Q: What chemical problem does this site on the head decoration protein from Eubacteriales pose?

A: It mixes exposed strands, which offer backbone groups and hydrophobic side chains, with loops carrying acidic and polar residues. A binder has to cover the greasy parts while giving partners to the polar groups it buries. Every structure and outcome here is computed, so a model's view of the interface settles each comparison, with no assay behind it.

Q: The target sequence is: MKVEKGKLIKESLNILASEKFTAFTYTVPASKGEMVEGRKIVKAGTILPENDATAKGVLLDDVDVTNGDNLGALIEQGFILKDRLPIAPATEAITALKQITFK

The starting nanobody is: QVQLVESGGGLVQAGGSLRLSCAASGSTISDYFVGWYRQAPGKQRELVAAIDSRGRTDYADSVKGRFTLSRDNAKNTVYLQMNSLKPEDTAVYYCNVWSGRAYWGQGTQVTVSS

The predicted pose of the binder on its target:
Amino acid sequence: MKVEKGKLIKESLNILASEKFTAFTYTVPASKGEMVEGRKIVKAGTILPENDATAKGVLLDDVDVTNGDNLGALIEQGFILKDRLPIAPATEAITALKQITFK
Amino acid sequence: QVQLVESGGGLVQAGGSLRLSCAASGSTISDYFVGWYRQAPGKQRELVAAIDSRGRTDYADSVKGRFTLSRDNAKNTVYLQMNSLKPEDTAVYYCNVWSGRAYWGQGTQVTVSS
């Protein structure tokens, strides 16, 4: 995610290959977070709920879960740059995410 | 490029209401994910309400039932109606549009006093 100067310290990588996508809201579990500079963060591009046949979408933006589960957005349809994801999508996840084209 | 301008913030007593507006220019936002985020001092930004590209809305548990997001496509504007406000709702509120990249407004301060 990129924010106007002075609002946020870090910039997320843009994982979208095009402007057209759809997304839905999702409660991001704190158990999926990793520590980044003193905060527990689930990174943009994480496949949720799991990187497997249960996949429902790809996390659009970093979600801070330091204080517990938090609301995020999952991409469900669109074009995604797979080389920019924090973990490569599993074959089963690609199959489950029928409306996403991984480029 | 998309420009976003939030308005409607201010000082309000607990139990009161405010209506935030996010007016977009430079591009139509009707088909994009639009989110309202808030950031309190010393805290991380959190998504509190969103409308997806299909027009479906959802809310964080902390605001569900009190906040209502709506969109006026003719005015290229998204609204956040905030009712039953609590001191813990005090924050800078930002609207955000995802159109190939993130676009953010400047933020509008909401202060809820007890």
């Amino acid at each position: 995610m990129k924010v106007e100067k002075g609002k946020l310290i870090k910039e997320s990588l843009n994982i979208l290959a095009s402007e057209k996508f759809t997304a839905f809201t999702y409660t991001v579990p704190a158990s999926k977070g990793e520590m980044v500079e003193g905060r527990k963060i689930v990174k943009a591009g994480t496949i949720l709920p799991e990187n497997d046949a249960t996949a429902k979408g790809v996390l659009l933006d970093d979600v801070d879960v330091t204080n517990g589960d938090n609301l995020g957005a999952l991409i469900e349809q669109g074009f995604i740059l797979k080389d920019r994801l924090p973990i490569a999508p599993a074959t089963e996840a690609i199959t489950a995410l029928k409306q996403i084209t991984f480029k | 490029q998309v420009q976003l301008v939030e308005s409607g913030g201010g000082l309000v007593q607990a139990g009161g209401s405010l209506r935030l507006s996010c007016a977009a220019s430079g591009s139509t936002i009707s088909d994009y994910f639009v989110g309202w985020y808030r950031q309190a001092p010393g805290k991380q930004r959190e998504l509190v309400a969103a409308i997806d590209s299909r027009g479906r809305t959802d809310y964080a548990d902390s605001v569900k039932g009190r906040f209502t997001l709506s969109r006026d496509n003719a005015k290229n504007t998204v609204y956040l109606q905030m009712n039953s406000l609590k001191p813990e709702d005090t924050a800078v509120y930002y609207c955000n549009v995802w159109s190939g990249r993130a676009y953010w407004g400047q933020g509008t301060q909401v202060t809820v006093s007890s």

With each chain numbered sequentially, take the binder substitution S53D. In CDR2, S53 rests against the target's T22. Would it be expected to raise or lower binding?

A: Lower it, most likely. The model cannot place this variant with confidence. A charged carboxylate may be hard to accommodate so close to the target strand.

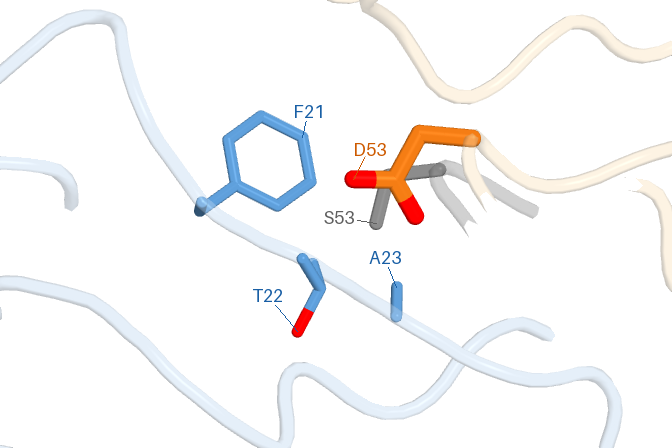
S53D near the target's F21, T22 and A23, with the old side chain gray, the new one orange and target residues blue. Here and below, any dashes link polar atoms that lie close in one sampled model; some don't hold up in repeat predictions, and the text doesn't count them.

Q: In CDR1, F33 lies against the target's F21, A23, L60 and A73. If F33I were built, would it beat the starting design?

A: Probably not; it is predicted to fall short, and no reliable pose emerges. Isoleucine is also hydrophobic, but presumably cannot span this patch as a flat ring does.

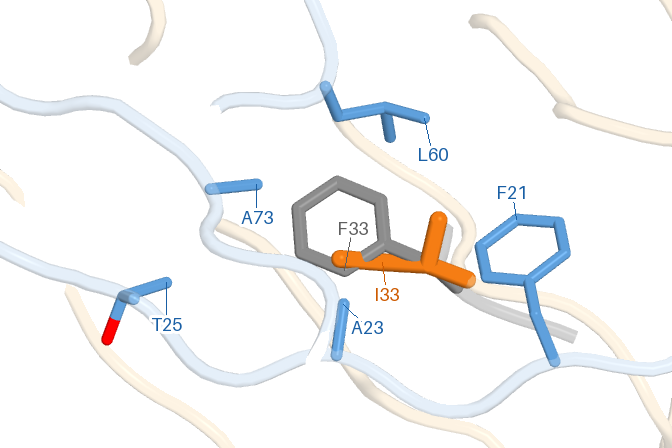
F33I with the target's F21, A23, L60 and A73.

Q: D52 in CDR2 only grazes the target's A23 and F24. Does D52Y reduce the predicted affinity?

A: Yes, it reduces it. The binding geometry becomes uncertain, perhaps because tyrosine is too large for the space beside the strand.

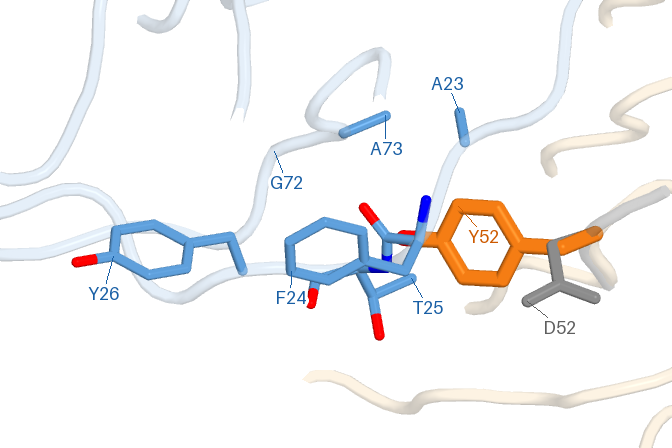
D52Y laid onto the earlier design's pose, near the target's A23, F24 and T25.

Q: Does D52I, replacing that same lightly touching aspartate, weaken binding in the model?

A: No, it strengthens it, and this variant becomes the working design. I52 nestles against the target's A23 and F24. A moderately sized, uncharged side chain seems to suit this spot better than a carboxylate.

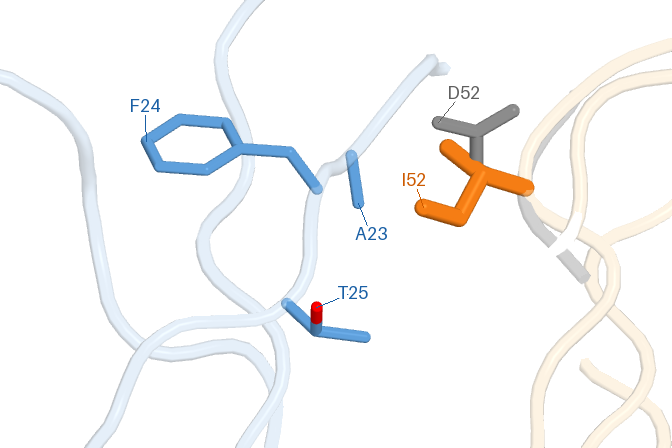
D52I beside the target's A23, F24 and T25.

Q: R101 in CDR3 just brushes the target's E11. Relative to the working design, should R101H raise or lower binding?

A: Lower it, by the prediction, which yields no dependable pose. Arginine's reach or positive charge may help near an acidic residue, though so faint a contact explains little.

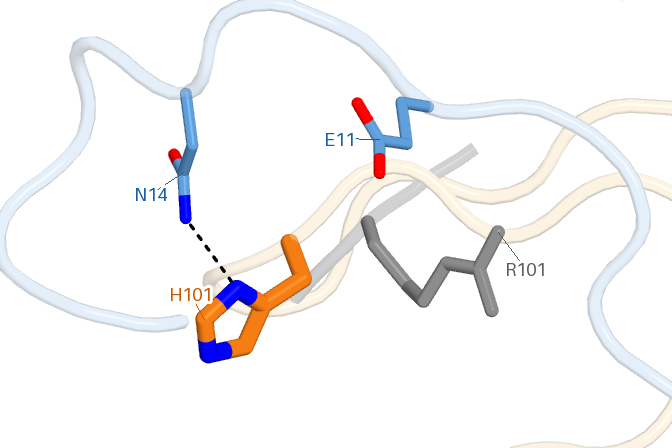
R101H with the target's E11 and N14.

Q: The binder's I52 sits on the target's A23 and F24. Would an I52R variant outdo the working design?

A: Probably not; it is expected to fall far short. The model finds no convincing placement. As with tyrosine, size may be the trouble, now combined with a charge that would be costly to bury.

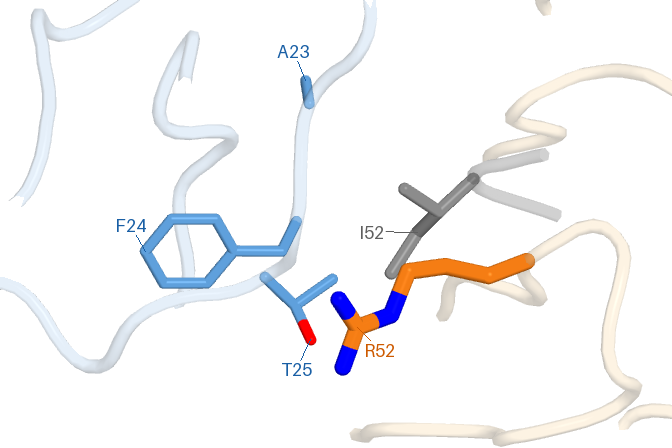
I52R next to the target's A23, F24 and T25.

Q: G100 in CDR3 hydrogen bonds through its backbone to the target's N14. Does G100L cost any predicted affinity?

A: No, it raises it, and L100 joins I52 in the working design. The backbone bond survives, while the leucine settles against the target's S18 and E19. The binder's S53 also gains a hydrogen bond to the backbone of the target's A23. Leucine probably covers surface that glycine left empty, and may make the loop less floppy.

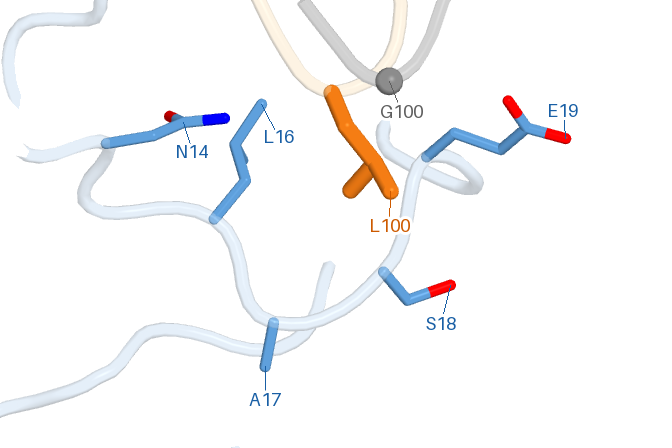
G100L among the target's N14, L16, S18 and E19.

Q: In this working design, I52 leans on the target's F24. Does I52N weaken the computed binding?

A: No, it strengthens it, so N52 is carried forward. It hydrogen bonds to the backbone of the target's A23. The binder's S53 gives up A23 and T22 to bond with the backbone of F21, and the binder's F33 gains contact with A23. Asparagine is compact and neutral like isoleucine, but can also pair with the strand's backbone. Unlike the original aspartate it can donate a hydrogen bond, which may explain the preference.

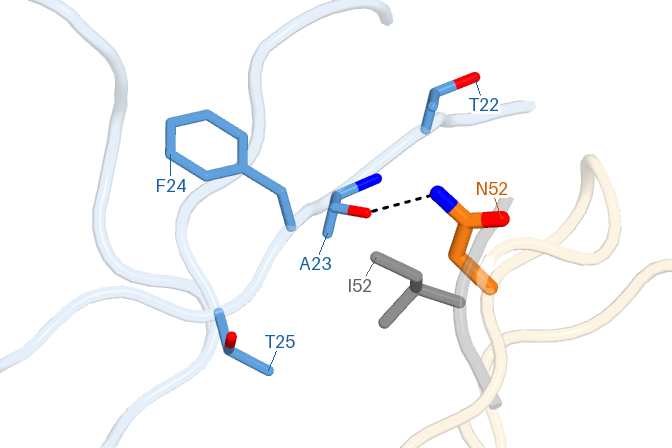
I52N along the target's T22, A23, F24 and T25.

Q: D58 in CDR2 presses against the target's T25 and hydrogen bonds to it, including to its backbone. Which way would D58R be expected to move binding?

A: Down, most likely by a large margin. No trustworthy pose remains. Arginine reverses the charge and replaces a short hydrogen bond acceptor with a long donor, so it probably cannot reproduce that grip.

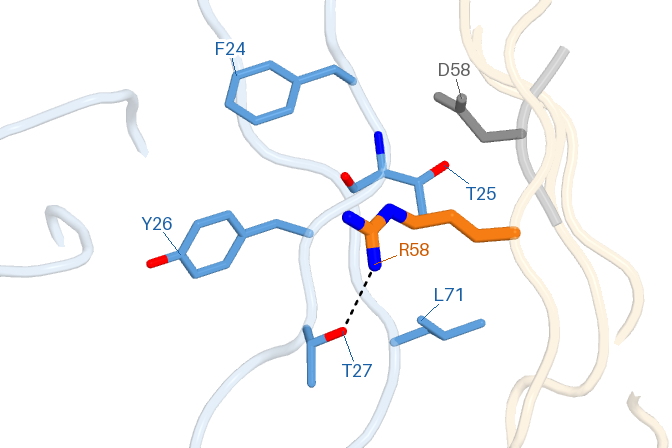
D58R with the target's F24, T25 and Y26.

Q: The binder's S53 now bonds to the backbone of the target's F21. If S53D were built in this setting, would it beat the working design?

A: Probably not; the prediction puts it far behind. The nanobody adopts a different pose, in which D53 has no lasting contact with the target. Aspartate fares poorly in both settings, possibly because it cannot donate a hydrogen bond as the serine hydroxyl can.

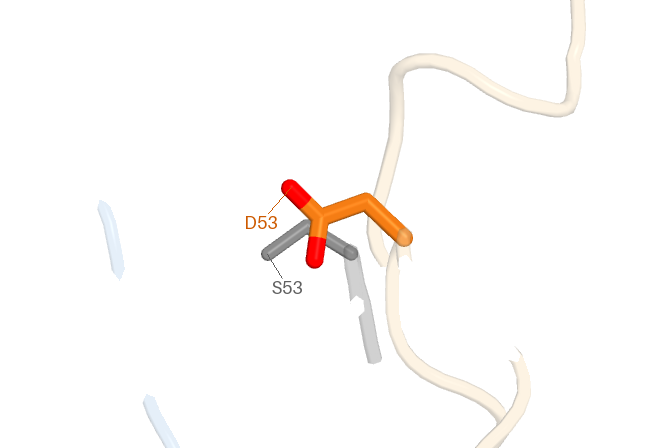
S53D with the old binder laid onto the new pose, and no target residue close enough to be drawn.

Q: The binder's R101 now makes only glancing contact with the target's N14. Does R101N reduce the modelled affinity?

A: Yes, sharply, and the complex can no longer be placed with confidence. Both replacements here shorten the side chain and give up a firm positive charge. Either could matter, but the contacts do not account for so large a loss.

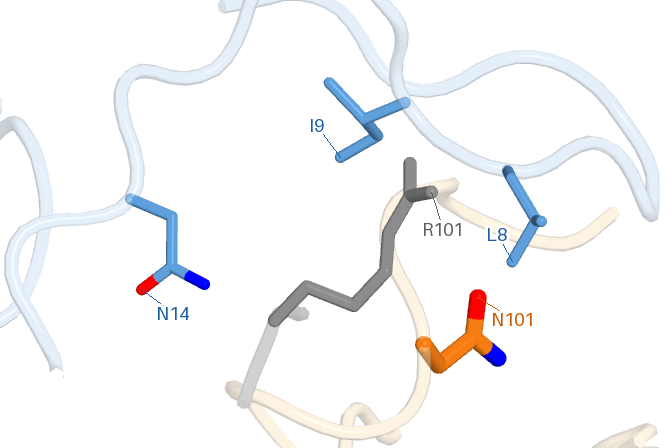
R101N laid onto the earlier design's pose, near the target's L8, I9 and N14.

Q: R54 in CDR2 lies against the target's T22. Does R54K weaken binding in the prediction?

A: Yes, it does. K54 hardly reaches T22, and the binder's D58 loses a hydrogen bond to the target's T25. Since the charge is preserved, arginine's broad, flat tip is probably what counts.

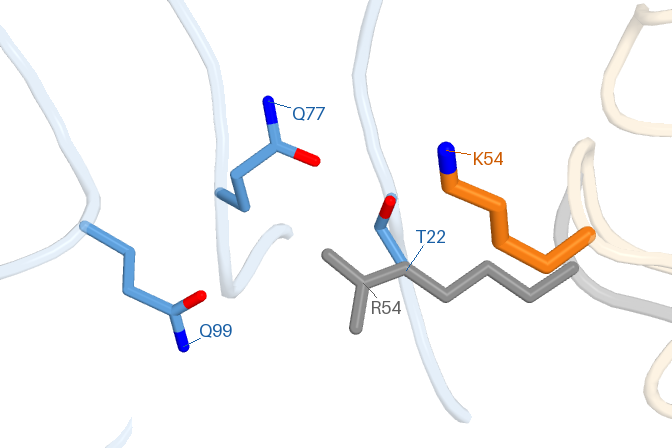
R54K with the target's T22, Q77 and Q99.

Q: The binder's F33 currently covers the target's F21, A23 and A73. Would F33P be expected to raise or lower binding?

A: Lower it, most likely by a lot. The pose shifts, and P33 merely skims A23. The binder's W98 picks up A23 and A73, and its Y37 bonds to the target's D61, but its Y32 lets go of E19 and its Q44 leaves V65. The new contacts apparently cannot make up for the missing ring, and proline may also distort the backbone.

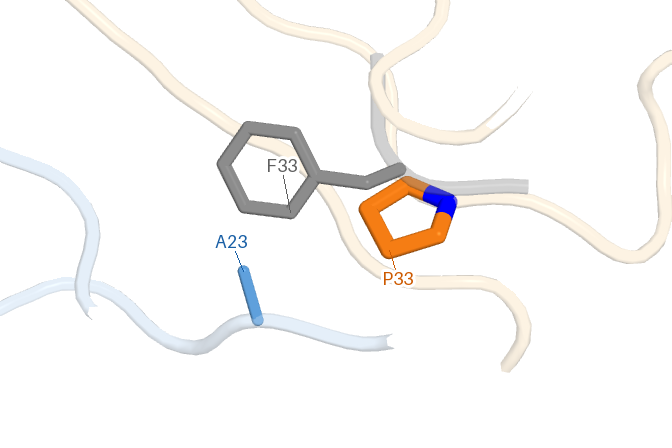
F33P with the old binder laid onto the new pose, beside the target's A23.

Q: Would S53K, replacing the serine that bonds to the target's F21 backbone, give a better binder than the working design?

A: Probably not; it is predicted to be much weaker. K53 makes only slight contact with F21 and T22, and the framework residue Q44 loses its hold on the target's V65 and N67. With either charge disfavored, this position seems to need a small neutral group.

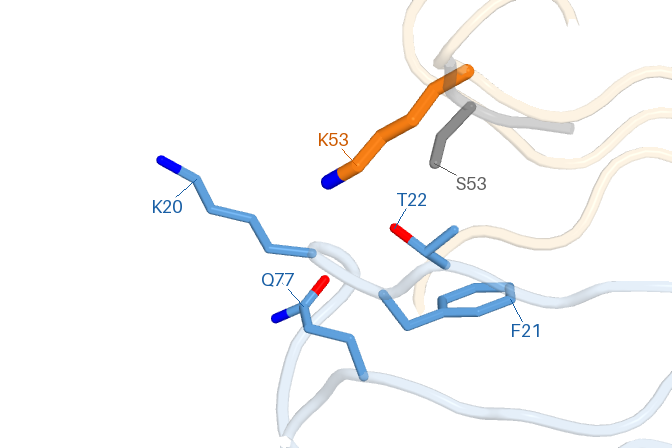
S53K near the target's K20, F21 and T22.

Q: T57 in CDR2 has no persistent contact with the target. Does T57I reduce the expected affinity?

A: No, it raises it, and I57 enters the working design alongside N52 and L100. It makes no persistent contact either, and the binder's W98 even loses contact with the target's F21. The contacts leave the gain unexplained; an effect on the shape of CDR2 is only a guess.

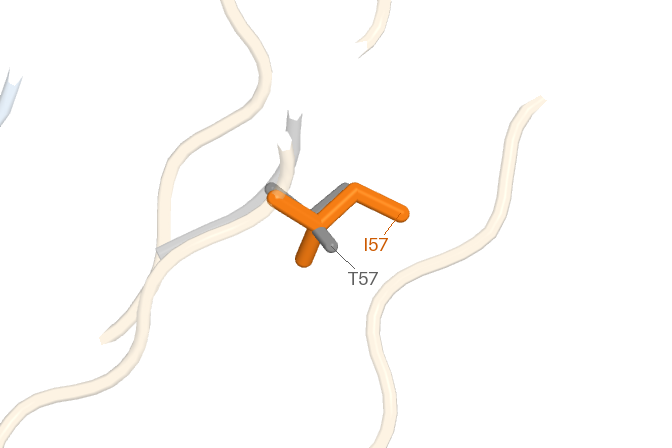
T57I, with no target residue close enough to be drawn.

Q: A102 in CDR3 lightly touches the target's D61. Does A102G weaken the modelled binding?

A: Yes, greatly, and no clear pose is found. That light contact seems too small to be the cause. Glycine may instead loosen the loop that presents W98 and L100.

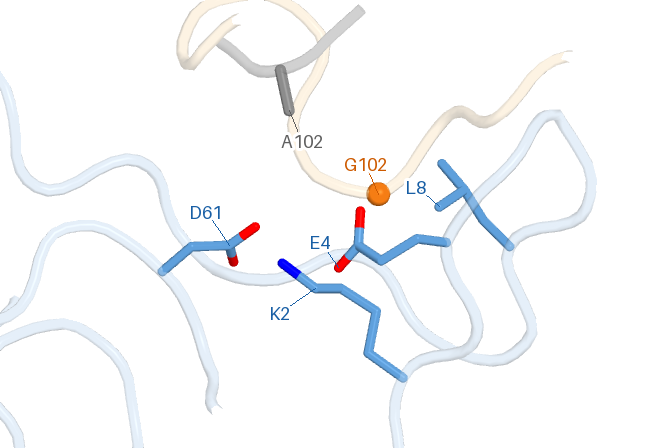
A102G laid onto the earlier design's pose, near the target's E4, L8 and D61.

Q: Which design comes out best overall?

A: The one carrying D52N+T57I+G100L. It is predicted to bind far better than the start, with a confidently modelled interface.

Its sequence is: QVQLVESGGGLVQAGGSLRLSCAASGSTISDYFVGWYRQAPGKQRELVAAINSRGRIDYADSVKGRFTLSRDNAKNTVYLQMNSLKPEDTAVYYCNVWSLRAYWGQGTQVTVSS

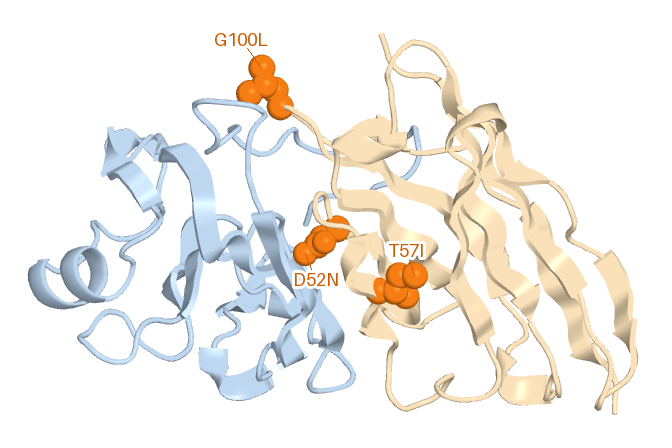
The whole final complex, with the target pale blue, the binder pale orange and the side chains that differ from the start as orange spheres.

Q: What does this target want from a binder?

A: The predictions favor a CDR2 that pairs closely with the target strand from F21 to T25. That means a compact neutral residue at binder position 52, with asparagine for the A23 backbone the best of those tried, and serine at 53 for the F21 backbone. Arginine at 54 and aspartate at 58 hold the target's T22 and T25.

They also favor hydrophobic cover: the ring of binder F33 over the target's F21, A23 and A73, and leucine at 100 against L16, S18 and E19. Isoleucine at 57 helps for unclear reasons.

Other binder residues contribute modelled contacts but go untested. W98 sits on the target's L16, L60 and D61, and Y32 bonds to E19. From the framework, Q44 and R45 engage the stretch from D64 to N70, and L47 meets L71 and G72.

The predictions argue against bulky or charged side chains at binder position 52, either charge at 53, lysine at 54, reversing the charge at 58, and giving up the ring at 33. They also favor keeping R101 and A102, however little these appear to touch the target.